The target is 16S rRNA (cytosine(1402)-N(4))-methyltransferase from Chlamydiia.

Target sequence: MKHIPVMLSESLEIFKGQNLKTFFDGTLGAAGFAKALLEDHPEIETYVGCDRDEKALALARENLKGFEGKVTFVHANFSDLKEELKMRGIEKIDGFFLTWEYHRCS

Starting minibinder: QRARRPSFDLEDVAAILQRIDRTMERNRPLSPREFRRKLKRLLRRFPERSGPSPSRIRVKLLFTPLPPGDGDGDGGDDFKITMTIVPEQ

Modelled complex:
Amino acid sequence: MKHIPVMLSESLEIFKGQNLKTFFDGTLGAAGFAKALLEDHPEIETYVGCDRDEKALALARENLKGFEGKVTFVHANFSDLKEELKMRGIEKIDGFFLTWEYHRCS
Amino acid sequence: QRARRPSFDLEDVAAILQRIDRTMERNRPLSPREFRRKLKRLLRRFPERSGPSPSRIRVKLLFTPLPPGDGDGDGGDDFKITMTIVPEQ
Repeated sequence: MKHIPVMLSESLEIFKGQNLKTFFDGTLGAAGFAKALLEDHPEIETYVGCDRDEKALALARENLKGFEGKVTFVHANFSDLKEELKMRGIEKIDGFFLTWEYHRCS
Repeated sequence: QRARRPSFDLEDVAAILQRIDRTMERNRPLSPREFRRKLKRLLRRFPERSGPSPSRIRVKLLFTPLPPGDGDGDGGDDFKITMTIVPEQ
């Protein structure tokens, strides 16, 4: 565990003590948060990681080697999400993680 | 197995994501405080299901300043927003 940003550590703290069986990550990225959460929460049975960027998903697969039995990788946008989860037999989610970059106009 | 916990079904997830997506599409860039207030207002009306009582949700928003863009010099107010959503316990 090396350069964990302060924001990532604070996000992990929110989930301490929670029982997370099925988790949704709508902005998986390279899976920095996903890896940390899976390590902190061995009770996670299903981690759904979604990203619109195929390059991000490729990095995420690399970073999450060792957790592949728990992780479902989804290349989809919001409009397709419900059907994608339904097709995978995922009916309930215990928590969500979403990250955006926000660029203010001046 | 632990005591029964609230969770989101797919319809709840879709509704939350659609509200977030619409908020991001409709609104001009907002300050972190304005964006937080807008999201809290939208999520306060989380869809009622035919069930015993309204679902409560717990939203945490984290804002992290981004460094100025490479060679651009006009991103001083940029930030990353991280949102976590869990059912109220």

Every structure and change in binding described here is a computed prediction, not a measurement.

What does L10A/K60L do to the starting binder? It is predicted to strengthen binding greatly, and becomes the working design. In the binder's first helix, Ala10 keeps a backbone hydrogen bond to target Glu91 but trades contacts with Leu85 and Lys86 for Ile90 and Ile93. On the first strand, Leu60 meets target Glu10, where lysine met Ile14. The helix also gains contacts with target Phe78, Leu81 and Lys82, so alanine may let it settle closer, though either mutation could be responsible.

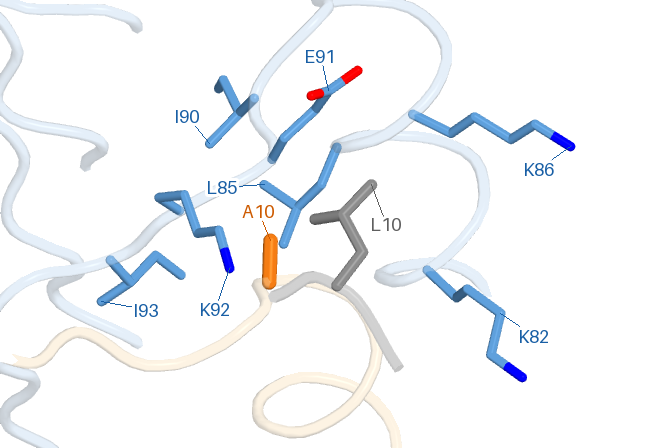
L10A beside target Leu85, Ile90, Glu91 and Ile93, with the old side chain gray, the new one orange and target residues blue. Each close-up shows one of several predicted models, with close polar atoms joined by dashes; the description keeps to bonds found in a majority of the models.

How does D74N/F79L fare? The modelled interaction gets weaker, and the mutant is dropped. Binder loop residue 74 only grazes the target either way. On the second strand, Leu79 still touches and hydrogen-bonds to target Tyr102, but binder Leu30 and Phe35 stop packing against that tyrosine. The aromatic ring at 79 may help organize this cluster.

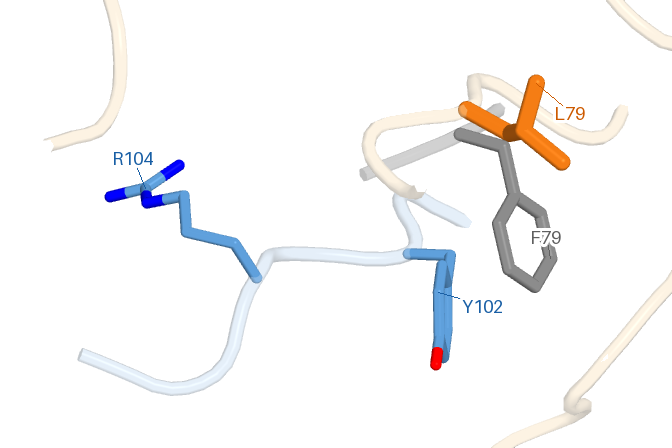
F79L with target Tyr102 and Arg104.

What about D74F? This mutation is predicted to be advantageous and joins the working design. Where the binder's aspartate only brushed target Cys105, phenylalanine rests against it. A broad nonpolar ring is plausibly a better partner for cysteine than a charged carboxylate.

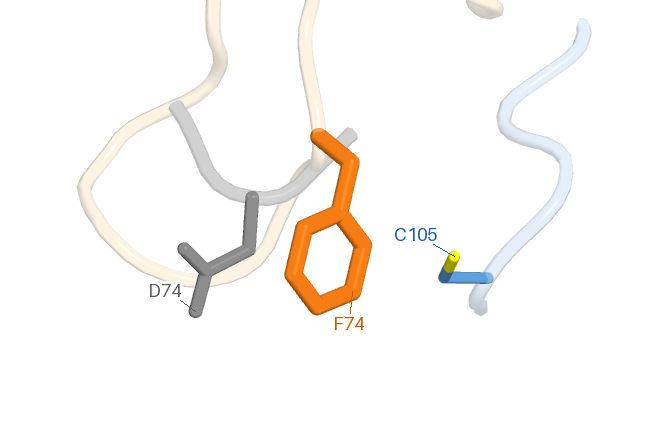
D74F next to target Cys105.

What happens with R4Q/V86Y? The mutant is far inferior by the score and is discarded. Gln4 removes a positive binder charge near target Lys21, and Tyr86 on the second strand reaches target Ile14 as well as Phe15. Both look reasonable locally, but binder Arg58 loses its contact with Ile14, and binder Leu30 lets go of target Tyr102. The bulky tyrosine may be displacing a useful neighbor.

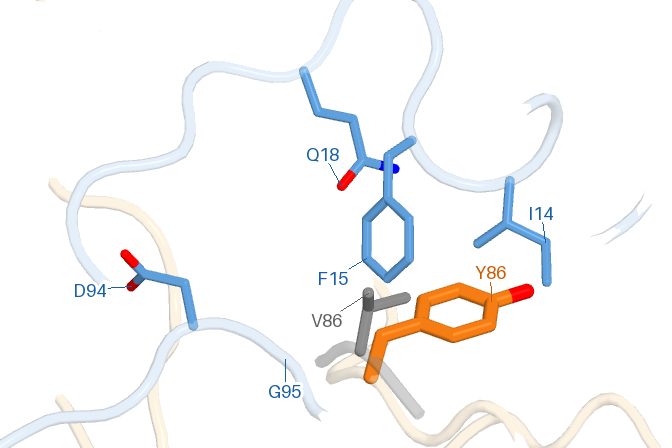
V86Y near target Ile14, Phe15 and Gln18.

How does the binder respond to P29D/M83L? The pair is predicted to weaken binding, so it is not kept. Binder loop residue Pro29 lay against target Arg104, which Asp29 hardly reaches despite its opposite charge. On the second strand, Leu83 retains the backbone bond to target Leu98 but lacks methionine's contact with Trp100. Either loss could matter.

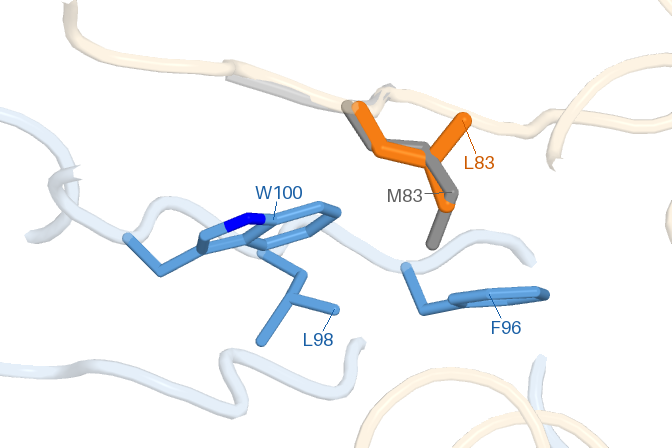
M83L among target Phe96, Leu98 and Trp100.

And P6V/P29D? It is inferior by the score, leaving the working design unchanged. Binder position 6 has no lasting contact as proline or valine, while Asp29 again gives up the packing against target Arg104. That casts suspicion on the aspartate in this setting, although replacing either proline could loosen a loop.

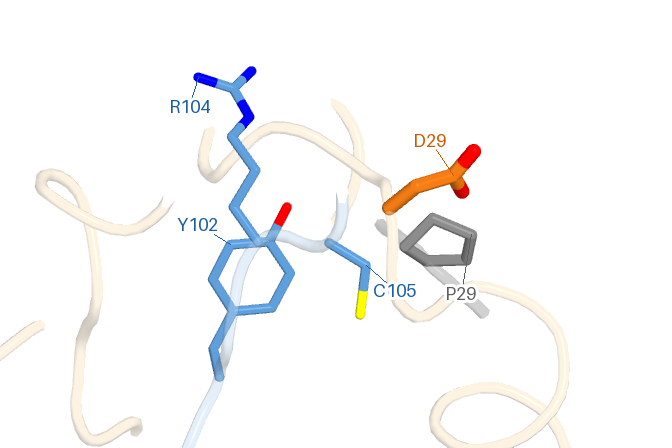
P29D near target Tyr102, Arg104 and Cys105.

What comes of F35V/M83L/T84A/Q89N? The modelled interaction gets stronger, and all four mutations are carried forward. In the binder's second helix, Val35 loses phenylalanine's contacts with target Trp100 and Tyr102, and binder Leu83 also leaves Trp100. Ala84 touches target Ile14 and Phe15 as threonine did, and the binder's terminal residue stays free. Binder Ile81 picks up target Tyr102, but the contacts do not really explain the gain.

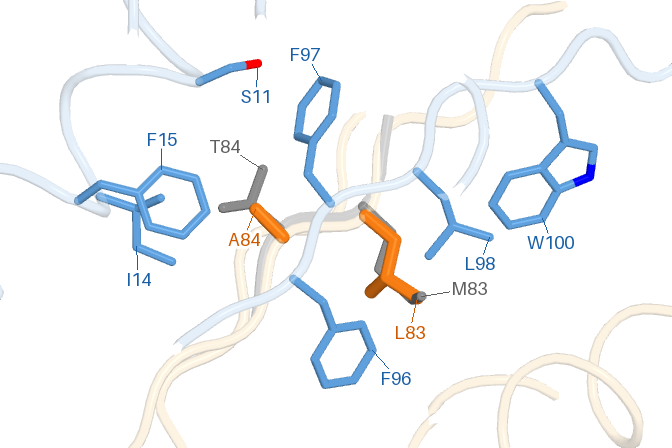
T84A and M83L with target Ile14, Phe15, Leu98 and Trp100.

What is the effect of R58G? It is predicted to be highly damaging, and arginine stays. Arg58, on the binder's first strand, leans on target Ile14, which glycine can scarcely reach. Arginine's long hydrocarbon stem probably covers this nonpolar patch, and glycine's flexibility may also unsettle the strand.

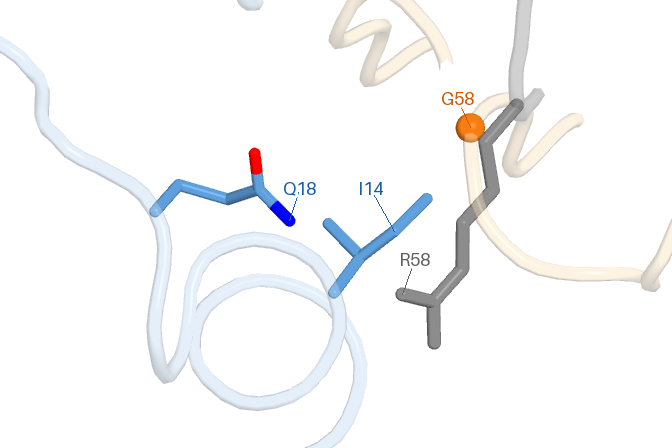
R58G beside target Ile14 and Gln18.

What if the mutant is R58G/D78N? Predicted binding again weakens sharply, and the pair is rejected. Asn78, in the loop before the binder's second strand, preserves aspartate's hydrogen bonds to target His103 and the Arg104 backbone. Gly58 again leaves target Ile14 nearly untouched and, given its effect alone, is the likely cause.

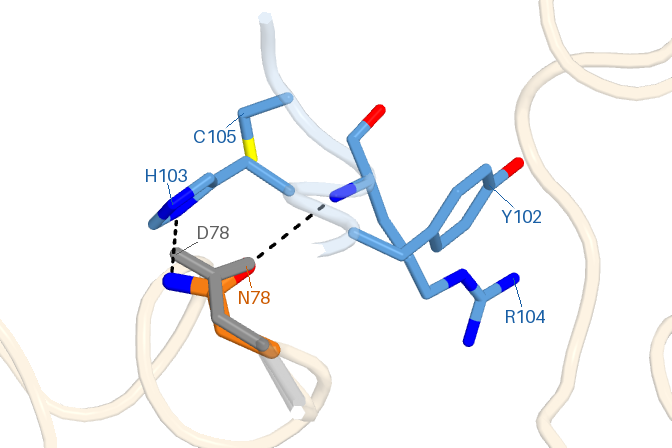
D78N alongside target His103 and Arg104.

Where does L62D/I81V lead? It is predicted to be tolerated, with no clear gain, and is not adopted. On the binder's first strand, Asp62 keeps contact with target Met7 but loses Glu10, a like charge. On the second, Val81 loses target Tyr102 while holding Trp100 and adding a backbone hydrogen bond to Thr99. Intact backbone pairing may cushion the side-chain changes.

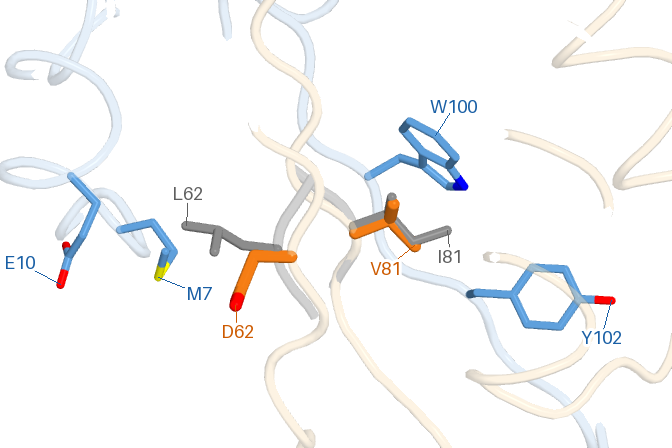
I81V and L62D with target Met7, Glu10, Trp100 and Tyr102.

How does A10K/M24I compare? The modelled interaction gets much weaker, so neither mutation stays. Binder Lys10 forms a salt bridge with target Glu91, but abandons Ile90 and Ile93 for Leu85 and Lys86, much like the original leucine. Further along the helix, Ile24 touches target Tyr102 without the backbone bond that methionine made. The pattern fits a preference for a small residue at 10, though M24I may share the blame.

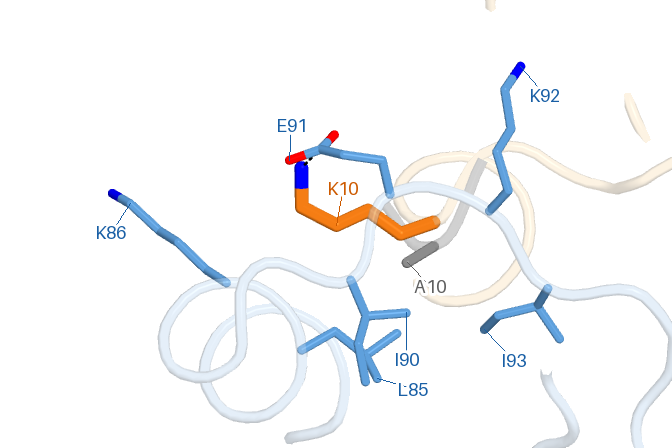
A10K among target Leu85, Lys86, Ile90, Glu91 and Ile93.

What does L17T do? It is predicted to weaken binding severely and is set aside. From the binder's first helix, Leu17 fills a hydrophobic pocket made of target Phe24, Phe78, Phe96 and Leu98. Threonine adds a hydrogen bond to the Phe78 backbone but no longer reaches Phe24 or Leu98. The polar bond apparently cannot repay the lost nonpolar burial.

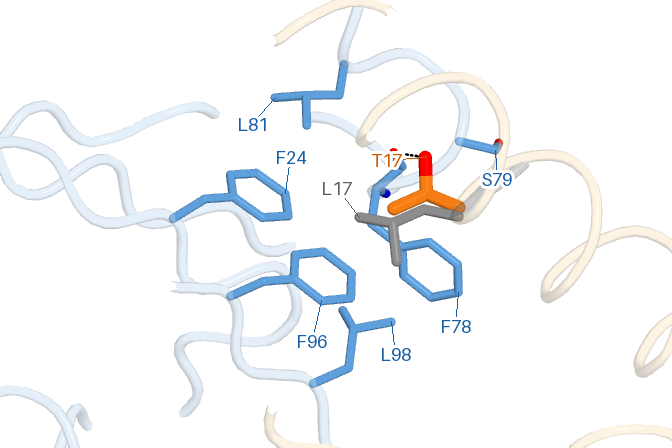
L17T with target Phe24, Phe78, Phe96 and Leu98.

How about D9S/P29D? This mutant is superior by the score and becomes the working design. Ser9, just before the binder's first helix, gives up a salt bridge to target Lys92, while binder Glu11 gains one to target Lys82. This time Asp29 forms a salt bridge with target Arg104, a backbone hydrogen bond to Tyr102, and contacts with Cys105 and Ser106. Its value seems to depend on context, since both its partner mutation and the working design differ from before.

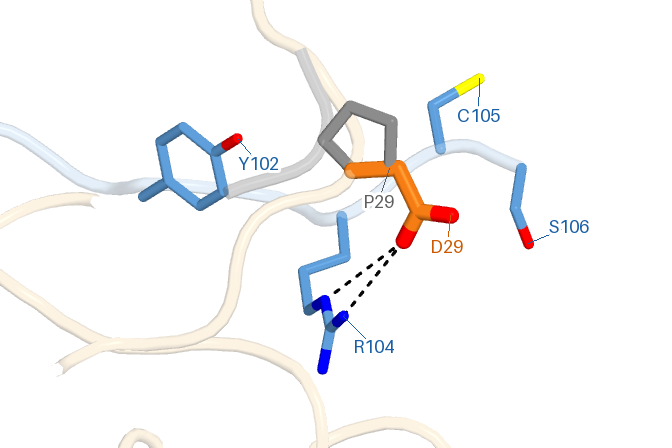
P29D with target Tyr102, Arg104, Cys105 and Ser106.

What does L17T/R58G do on this background? It is predicted to be damaging and is not retained. Binder Thr17 touches target Phe78, Leu81 and Leu98 but loses Phe24 and Phe96, while binder Gly58 only skims target Ile14. Reduced hydrophobic packing is again the likely cost, though the contacts do not explain why the drop is milder than for either mutation earlier.

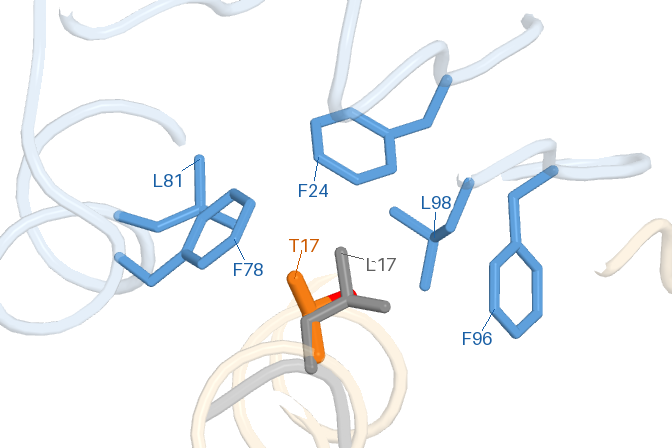
L17T among target Phe24, Phe78, Leu81, Phe96 and Leu98.

What follows from M24V? The modelled interaction gets weaker, so methionine remains. Met24 in the binder's first helix spans target Trp100 and Tyr102, whereas valine reaches only Tyr102. Salt bridges from binder Asp21 to target Arg52 and from binder Asp29 to target Arg104 also disappear. A long, flexible side chain may suit this aromatic surface better than a short, branched one.

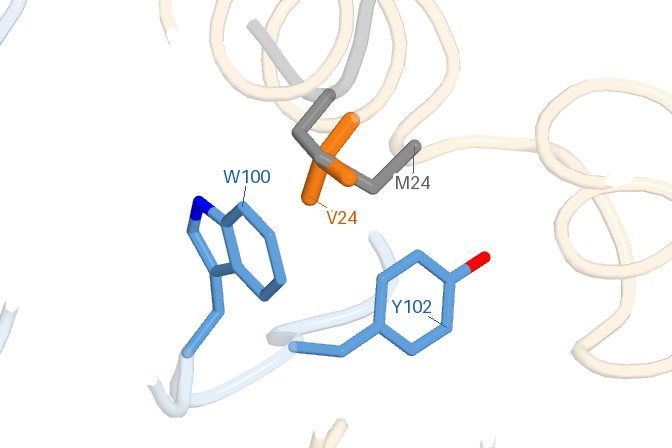
M24V beside target Trp100 and Tyr102.

How does L62P/D78N turn out? It is inferior by the score and is dropped. Binder residue 62 shifts from target Glu10 to Met7, and binder Asn78 stays against target His103 but loses the hydrogen bonds to it and to Arg104. Proline lacks a backbone NH and fits poorly in strands, so it may distort this part of the binder.

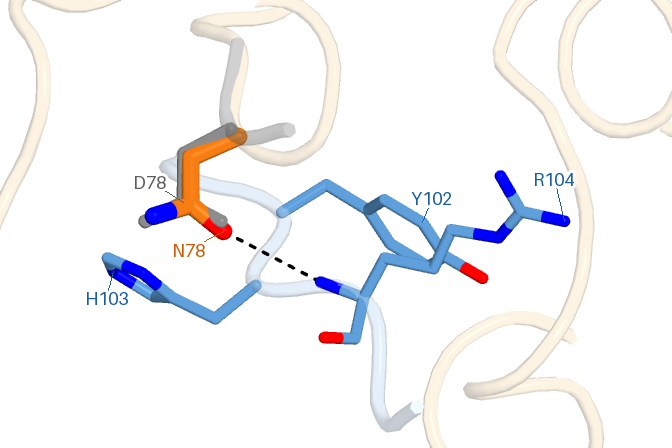
D78N near target Tyr102, His103 and Arg104.

What does D78N do alone? Predicted binding is essentially unchanged, and the working design keeps aspartate. Binder Asn78 loses the hydrogen bond to target His103 but still touches it and bonds to the Arg104 backbone. The charge seems dispensable, which points to proline as the main problem in the previous mutant.

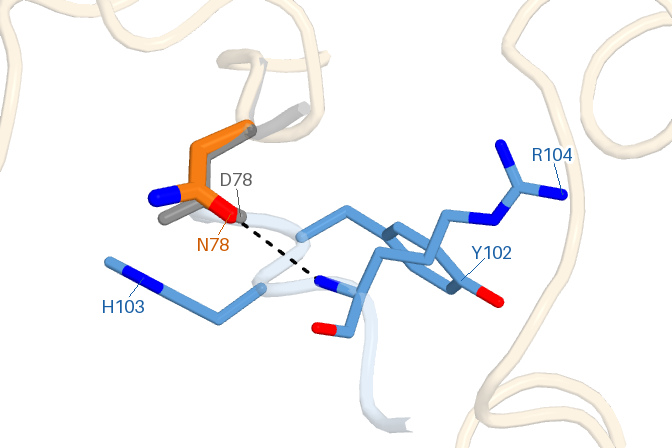
D78N with target Tyr102, His103 and Arg104.

The best design overall carries D9S/L10A/P29D/F35V/K60L/D74F/M83L/T84A/Q89N. It is predicted to bind far more strongly than the starting binder, through a confidently modelled interface.

Its sequence: QRARRPSFSAEDVAAILQRIDRTMERNRDLSPREVRRKLKRLLRRFPERSGPSPSRIRVLLLFTPLPPGDGDGFGGDDFKITLAIVPEN

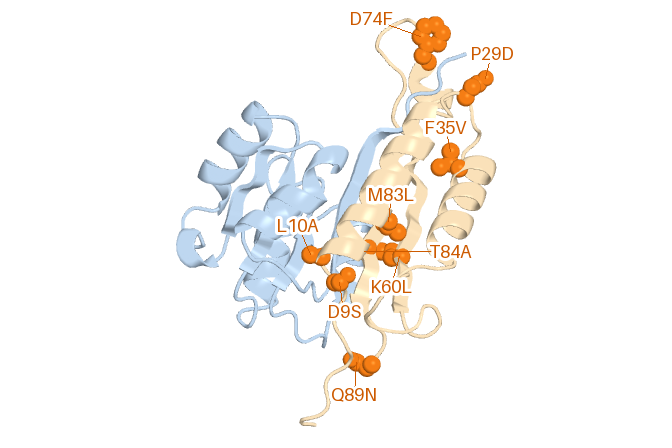
The whole final complex, with the target pale blue, the binder pale orange and side chains that differ from the start as orange spheres.

So what does this target want from a binder? The predictions favor a strand and a helix working together. Binder residues 79, 81, 83 and 85 pair through their backbones with target Tyr102, Trp100, Leu98 and Phe96. The helix supplies hydrophobic Leu17 for the phenylalanine-rich pocket and long, flexible Met24 for target Trp100 and Tyr102. A small residue at binder position 10 also appears favored, though it never changes alone.

Around that core, the predictions favor binder Arg58 covering target Ile14 and a nonpolar ring at 74 near target Cys105. Binder Asp29 belongs to an improved design only where it engages target Arg104, while position 78 accepts aspartate or asparagine. They argue against threonine at 17, glycine at 58 and valine at 24 and, less certainly because these come in pairs, against lysine at 10, proline at 62, leucine at 79 and tyrosine at 86. In these models, a new hydrogen bond or salt bridge is a poor trade for well-fitted hydrophobic packing in the core.